# Antibody Fv designs against sulfur carrier protein ThiS

Target, ThiS: MESQPEHTVWVNGTATSSGPGMSVAELVREMSDRQTGIAVAVNQSVLTRDEWAATILTAGDRVEIVGAVQGG

Starting Fv, numbered sequentially along its heavy (H:) and light (L:) chains: VH: EVHLVESGGALVKPGGSLKLSCAASGFTFSDYWMSWVRQTPDKRLEWVATIQSVLGATYYPDSVKGQFTISRDNAKNTLYLQMSSLKSEDTAMYYCSIIDGPGIAYWGQGTSVTVSS VL: DVLMTQTPLSLPVSLGDQASISCKSSQSRPSPRTIILVEWYLQKPGQSPKLLVYKTSDRASGVPDRFSGSGSGTDFTLKISRVEAEDLGTYYCFQDINNRLAFGGGTKLEIK

Every structure here, and every gain, loss or tie, is a computed estimate rather than a measurement.

## The target's N12 loop and neighbouring strand

Round 1 combines H:Q52->I, H:G101->E and L:I35->V, and is predicted to underperform the incumbent, which is the starting design. In CDR-H2, isoleucine cannot keep the hydrogen bond from H:Q52 to target N12. In CDR-L1, the shorter valine holds target A15, T16 and S17 but no longer reaches T8. H:E101 in CDR-H3 forms a salt bridge to target R62, but H:D100 loses its own, so the charge pair only changes hands. H:V54 also stops packing on target E64.

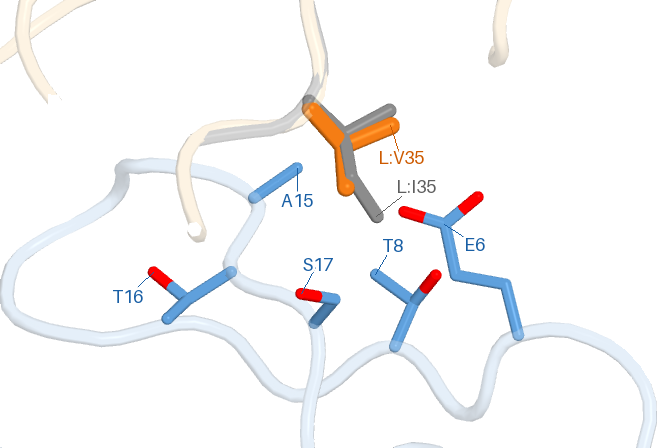
L:I35->V beside target T8, A15, T16 and S17, with the old side chain gray, the new one orange and the target's residues blue. Each close-up shows one of several predicted models, with close polar atoms joined by dashes; only those that persist from model to model count as bonds in the text.

With H:W33->D, L:I97->T and L:N99->G included, the round 2 binder is expected to trail the incumbent. It has no reliable pose. H:W33 in CDR-H1 normally lies against target N12, G13 and E64 and hydrogen-bonds to E64, so aspartate plausibly removes packing while setting acid beside acid. In CDR-L3, glycine removes the side chain with which L:N99 holds target N12, whereas L:I97 only grazes T14.

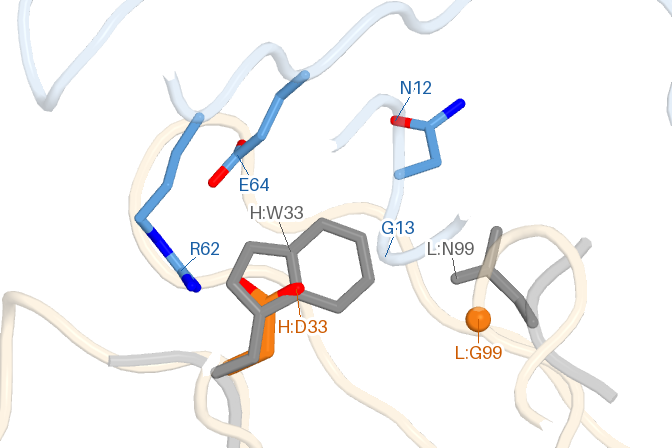
H:W33->D and L:N99->G with target N12, G13, R62 and E64.

Computed for round 3, H:D31->S with L:R33->V and L:D96->N: weaker binding. L:R33 in CDR-L1 lies across target T16 and M22 and forms a salt bridge to E30 on the helix. Valine keeps the backbone pairing with target S17 and some packing, but loses the bridge, M22 and the side-chain bond to S17. H:S31 gives up a backbone hydrogen bond and packing at target Q44, while L:96 stays peripheral. Either set of losses could be responsible.

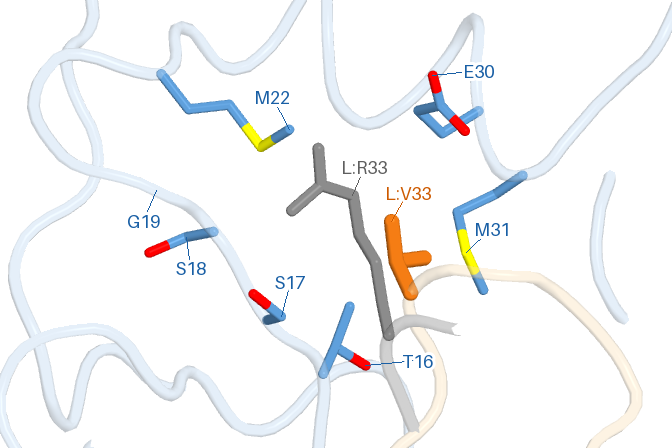
L:R33->V with target T16, S17, M22 and E30.

## The CDR-H2 tip and the CDR-L3 edge

Round 4 swaps H:L55->K, and its predicted standing is far below the incumbent's. The leucine at the tip of CDR-H2 covers a hydrophobic patch formed by target A39, V40, A41 and V66, beside E64. With lysine, no dependable pose emerges. Burying a charge on that patch probably costs more than the nearby glutamate can repay.

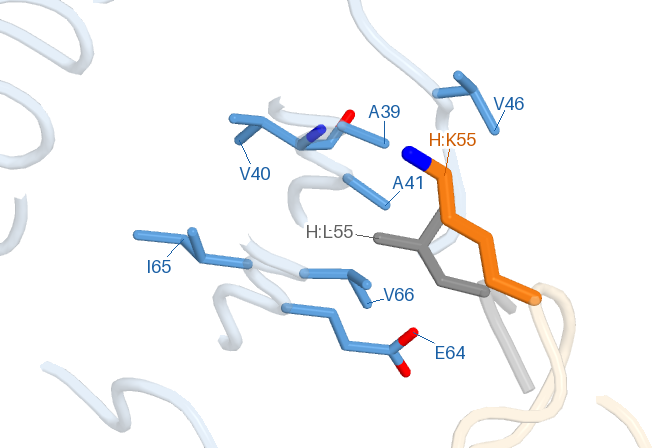
H:L55->K laid onto the earlier design's pose, with target A39, V40, A41, E64 and V66.

Carrying L:I97->V, the round 5 binder is predicted to track the incumbent closely, and the swap is not kept. Both side chains merely brush target T14, so the missing methyl group likely matters little. L:N99 stops packing on target N12 with no evident cost.

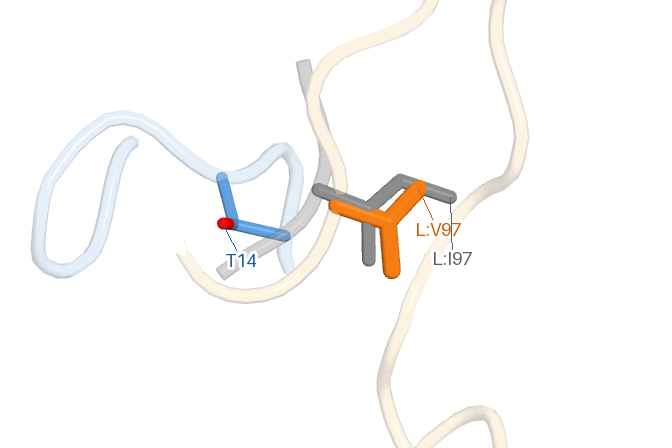
L:I97->V beside target T14.

Computed for round 6, H:V54->E: much weaker binding. The valine sits against target A41, Q44 and E64, and its backbone hydrogen-bonds to E64. The variant cannot be placed with confidence. A likely reason is that glutamate crowds a snug site and brings its negative charge up against target E64.

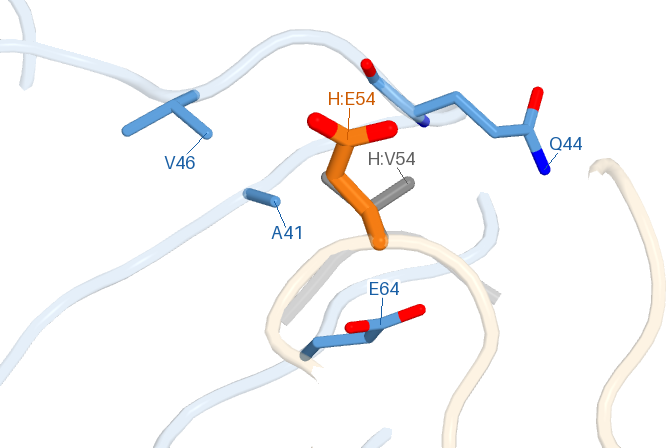
H:V54->E with target A41, Q44, V46 and E64.

Round 7 pairs H:D100->S with L:N99->K and is predicted to match the incumbent, which stays. Serine loses the salt bridge to target R62, and lysine only skims N12 and T14 where asparagine had bonded to the N12 backbone. The contacts do not explain the tie, though it suggests that neither interaction is essential.

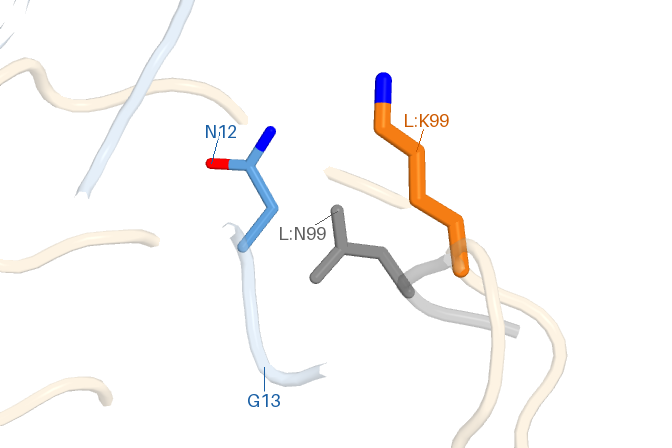
L:N99->K near target N12 and G13.

## The A39–V66 patch and the W10 face

With H:L55->A and L:T34->A, the round 8 binder is expected to fall far short of the incumbent, and its pose is unresolved. Alanine is nonpolar but too short to span the target patch from A39 to V66. Since L:T34 hardly meets target T14 and A15, the lost leucine is the likelier cause, although the swaps are not tested apart.

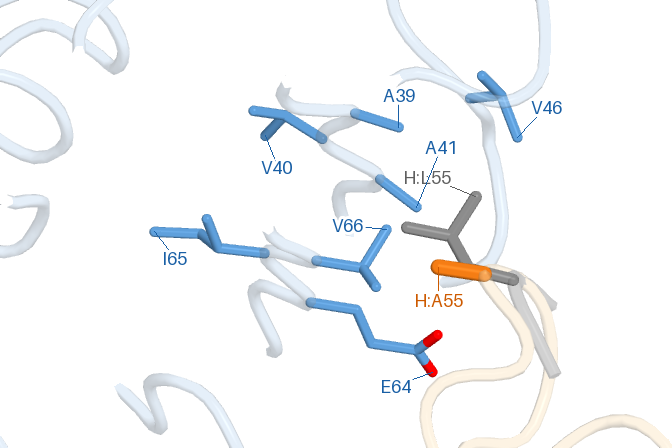
H:L55->A with target A39, V40, A41, E64 and V66.

Computed for round 9, H:G101->Y with L:I35->S: much weaker binding. No trustworthy pose is found. H:G101 lies just off target W10 and G13, where a tyrosine ring may not fit. Serine strips away the hydrocarbon that L:I35 lays along target T8, A15, T16 and S17. Crowding, lost packing or both could be at work.

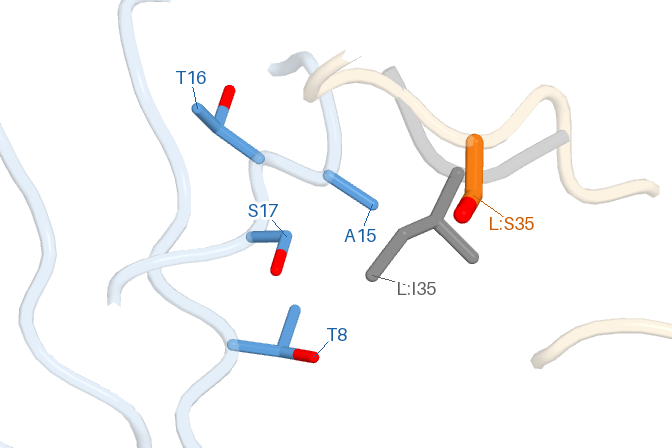
L:I35->S with target T8, A15, T16 and S17.

Round 10 brings together H:W33->N, H:V54->L and H:L55->G, with a predicted standing well below the incumbent's. The model cannot settle on a pose. All of these positions originally touch target E64. The set removes the indole beside target N12, enlarges the side chain facing A41 and Q44, and leaves nothing to cover the hydrophobic patch, so no single swap can be blamed.

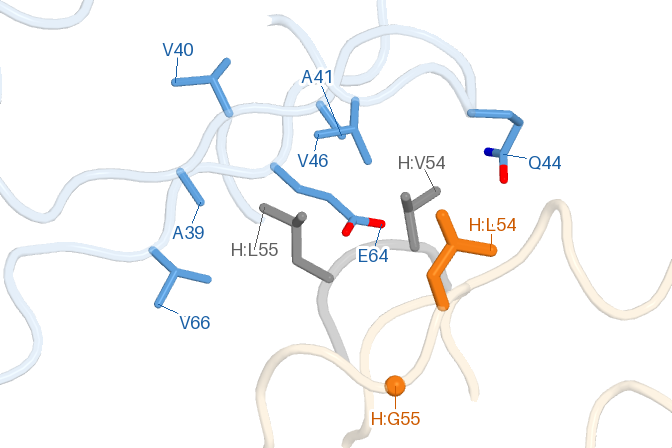
H:L55->G and H:V54->L laid onto the earlier design's pose, with target A39, A41, Q44, E64 and V66.

Once H:Q52->N is included, the round 11 binder is predicted to underperform the incumbent. Asparagine keeps the amide and still packs on target E64, but its hydrogen bond goes to E64 instead of N12. Isoleucine in round 1 also lost the N12 bond, which suggests that this position needs both polarity and glutamine's reach.

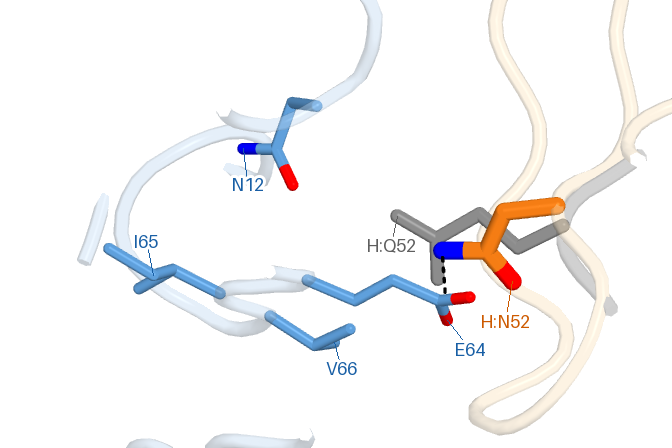
H:Q52->N with target N12, E64, I65 and V66.

Computed for round 12, L:I97->L: essentially unaltered binding. Leucine, like isoleucine and valine, makes only glancing contact with target T14. This edge position seems indifferent to the shape of an aliphatic side chain, and the incumbent stays.

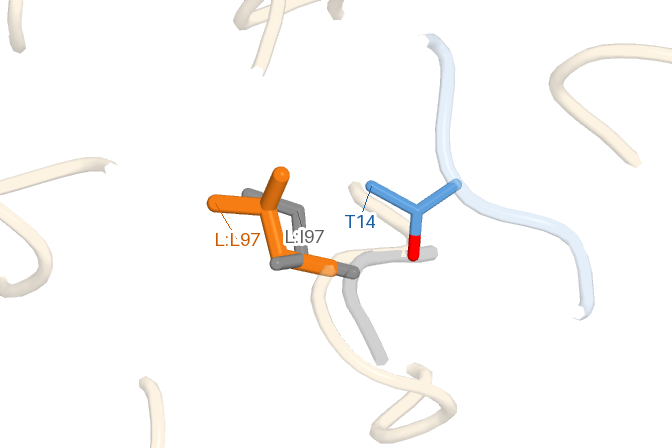
L:I97->L beside target T14.

Round 13 swaps H:G56->S and L:L37->P, and is predicted to rank far behind the incumbent. Its pose is uncertain. L:L37 rests on target W10 and A15, and proline would both shrink that contact and constrain the CDR-L1 backbone. H:G56 scarcely reaches target E64, but glycine may allow a CDR-H2 turn that serine strains.

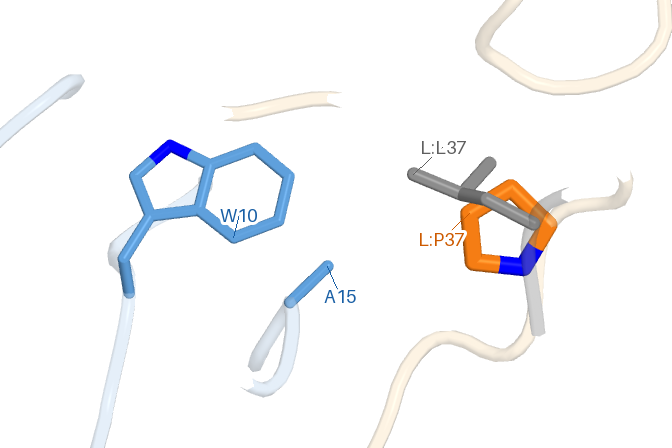
L:L37->P with target W10 and A15.

With H:L55->F and H:P102->Y, the round 14 binder is expected to stay level with the incumbent, and the pair is not adopted. Phenylalanine keeps the leucine's contacts and extends to target V46. Tyrosine in CDR-H3 packs on target W10 as proline did, but L:K55 in CDR-L2 loses its own contact with W10. A gain at one site may be cancelling a loss at the other.

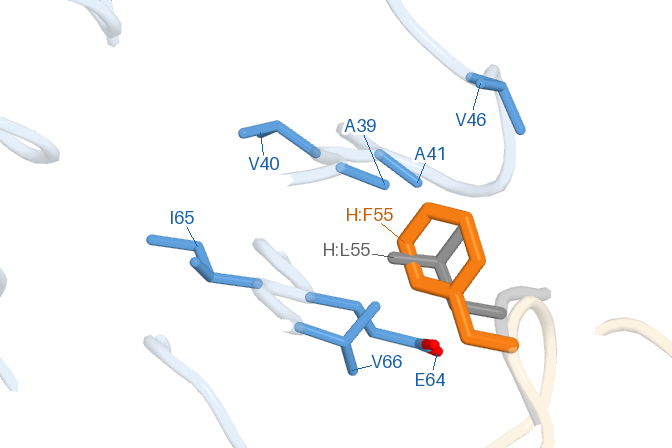
H:L55->F with target A39, V40, A41, V46, E64 and V66.

Computed for round 15, H:L55->F alone: tighter binding. This design becomes the incumbent. The ring again adds target V46 and preserves the backbone hydrogen bond to E64, while L:N99 stops packing on N12. Fuller nonpolar coverage of the patch is the likely benefit, consistent with the poor showing of the lysine, alanine and glycine variants. The comparison also implies that H:P102->Y offset this gain in round 14.

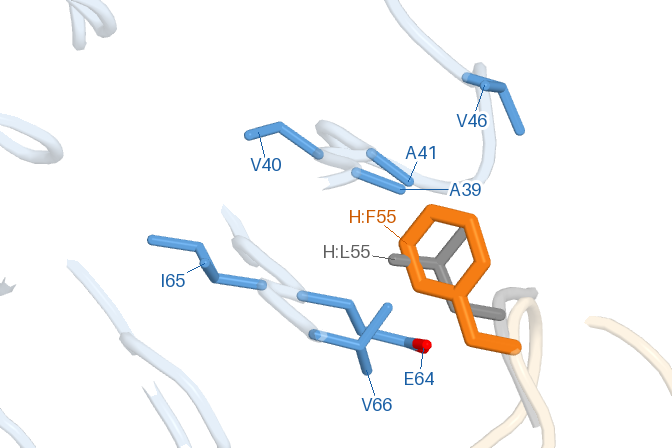
H:L55->F with target A39, V40, A41, V46, E64 and V66.

## The E30 helix and the loops around G13

Round 16 combines H:D31->E and L:R33->S, and is predicted to underperform the new incumbent. Glutamate keeps the contacts with target Q44. Serine retains only the backbone pairing with target S17, losing T16, M22 and the E30 salt bridge. H:W33 also slips off target G13, and L:N99 loses its bond to N12. Together with round 3, this points to the arginine's length and charge, though neither round isolates it.

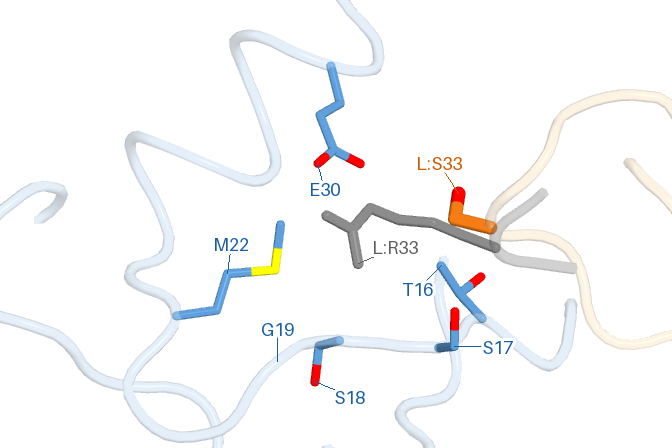
L:R33->S with target T16, S17, M22 and E30.

With H:F29->I, H:G101->N and L:D96->Q, the round 17 binder is predicted to outbind the incumbent, and all three swaps carry forward. H:N101 adds a hydrogen bond to target R62, and L:Q96 packs on G13, which aspartate only grazed. H:29 has no stable target contact before or after. The new contacts apparently outweigh the loss of H:D31 packing on target Q44, H:W33 packing on G13 and the H:S53 hydrogen bond to E64, but the credit belongs to the set.

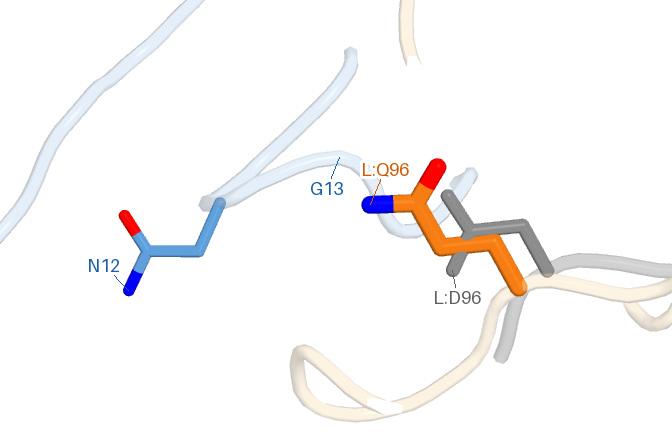
L:D96->Q with target N12 and G13.

Computed for round 18, L:L37->I with L:I97->T: tighter binding. Both swaps are kept. Isoleucine holds target W10 and A15 as leucine did, and threonine only brushes N12 and T14. The clearer changes are next door: L:N98 and L:N99 form backbone-to-backbone hydrogen bonds with target N12, and L:N99 packs on it again, while L:I35 lets go of T8. The pair may help CDR-L3 settle against the target loop.

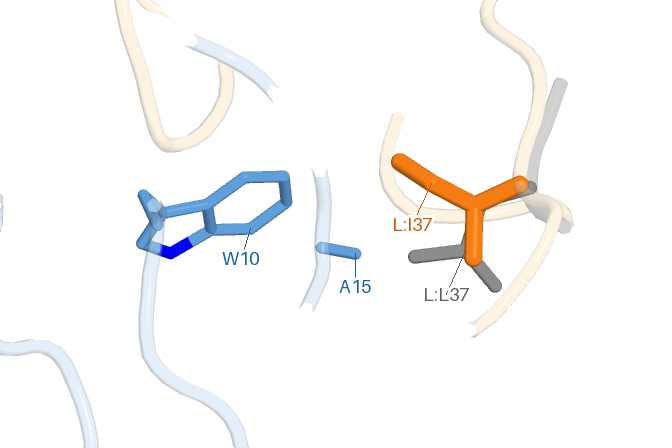
L:L37->I with target W10 and A15.

## The whole interface

The round 18 design is the best overall. It carries H:F29->I, H:L55->F, H:G101->N, L:L37->I, L:D96->Q and L:I97->T, has a confidently modelled interface, and is predicted to bind far better than the start.

Final Fv: VH: EVHLVESGGALVKPGGSLKLSCAASGFTISDYWMSWVRQTPDKRLEWVATIQSVFGATYYPDSVKGQFTISRDNAKNTLYLQMSSLKSEDTAMYYCSIIDNPGIAYWGQGTSVTVSS VL: DVLMTQTPLSLPVSLGDQASISCKSSQSRPSPRTIIIVEWYLQKPGQSPKLLVYKTSDRASGVPDRFSGSGSGTDFTLKISRVEAEDLGTYYCFQQTNNRLAFGGGTKLEIK

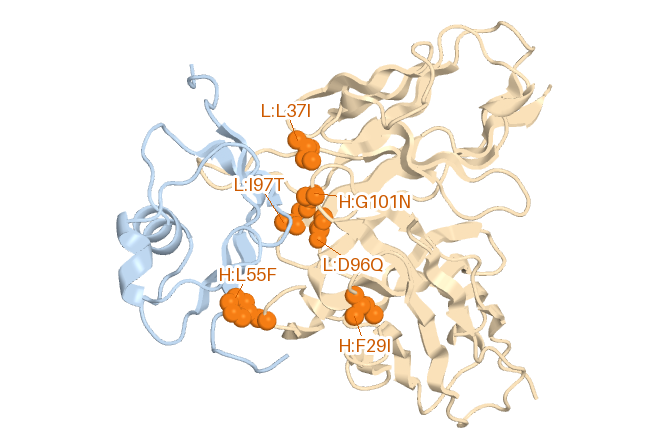
The final complex, with the target pale blue, the binder pale orange and the side chains that differ from the start as orange spheres.

The predictions favor a large hydrophobic side chain at H:55, with phenylalanine the best of those tried, covering target A39, V40, A41, V46 and V66. Around target E64 they favor a compact nonpolar H:V54, the indole of H:W33 and the long amide of H:Q52, which in the final model bonds to the I65 backbone instead of N12.

Along the target's T14–S17 strand, the favored designs pair backbone with backbone, using L:R33 to reach E30 and aliphatic side chains at L:35 and L:37. Target W10 is enclosed by L:I37, L:K55, H:N101 and H:P102. Neutral amides at H:101 and L:96 appear to suit target R62 and G13, while the CDR-L3 backbone holds N12. L:97 is permissive, and the H:D100 salt bridge looks dispensable.

The predictions argue most clearly against lysine at H:55, glutamate at H:54 and shortening H:Q52. On the evidence of combined swaps, they also disfavor small residues at H:55, H:33, L:33 and L:35, tyrosine at H:101 or H:102, and backbone-restricting changes at H:56 or L:37.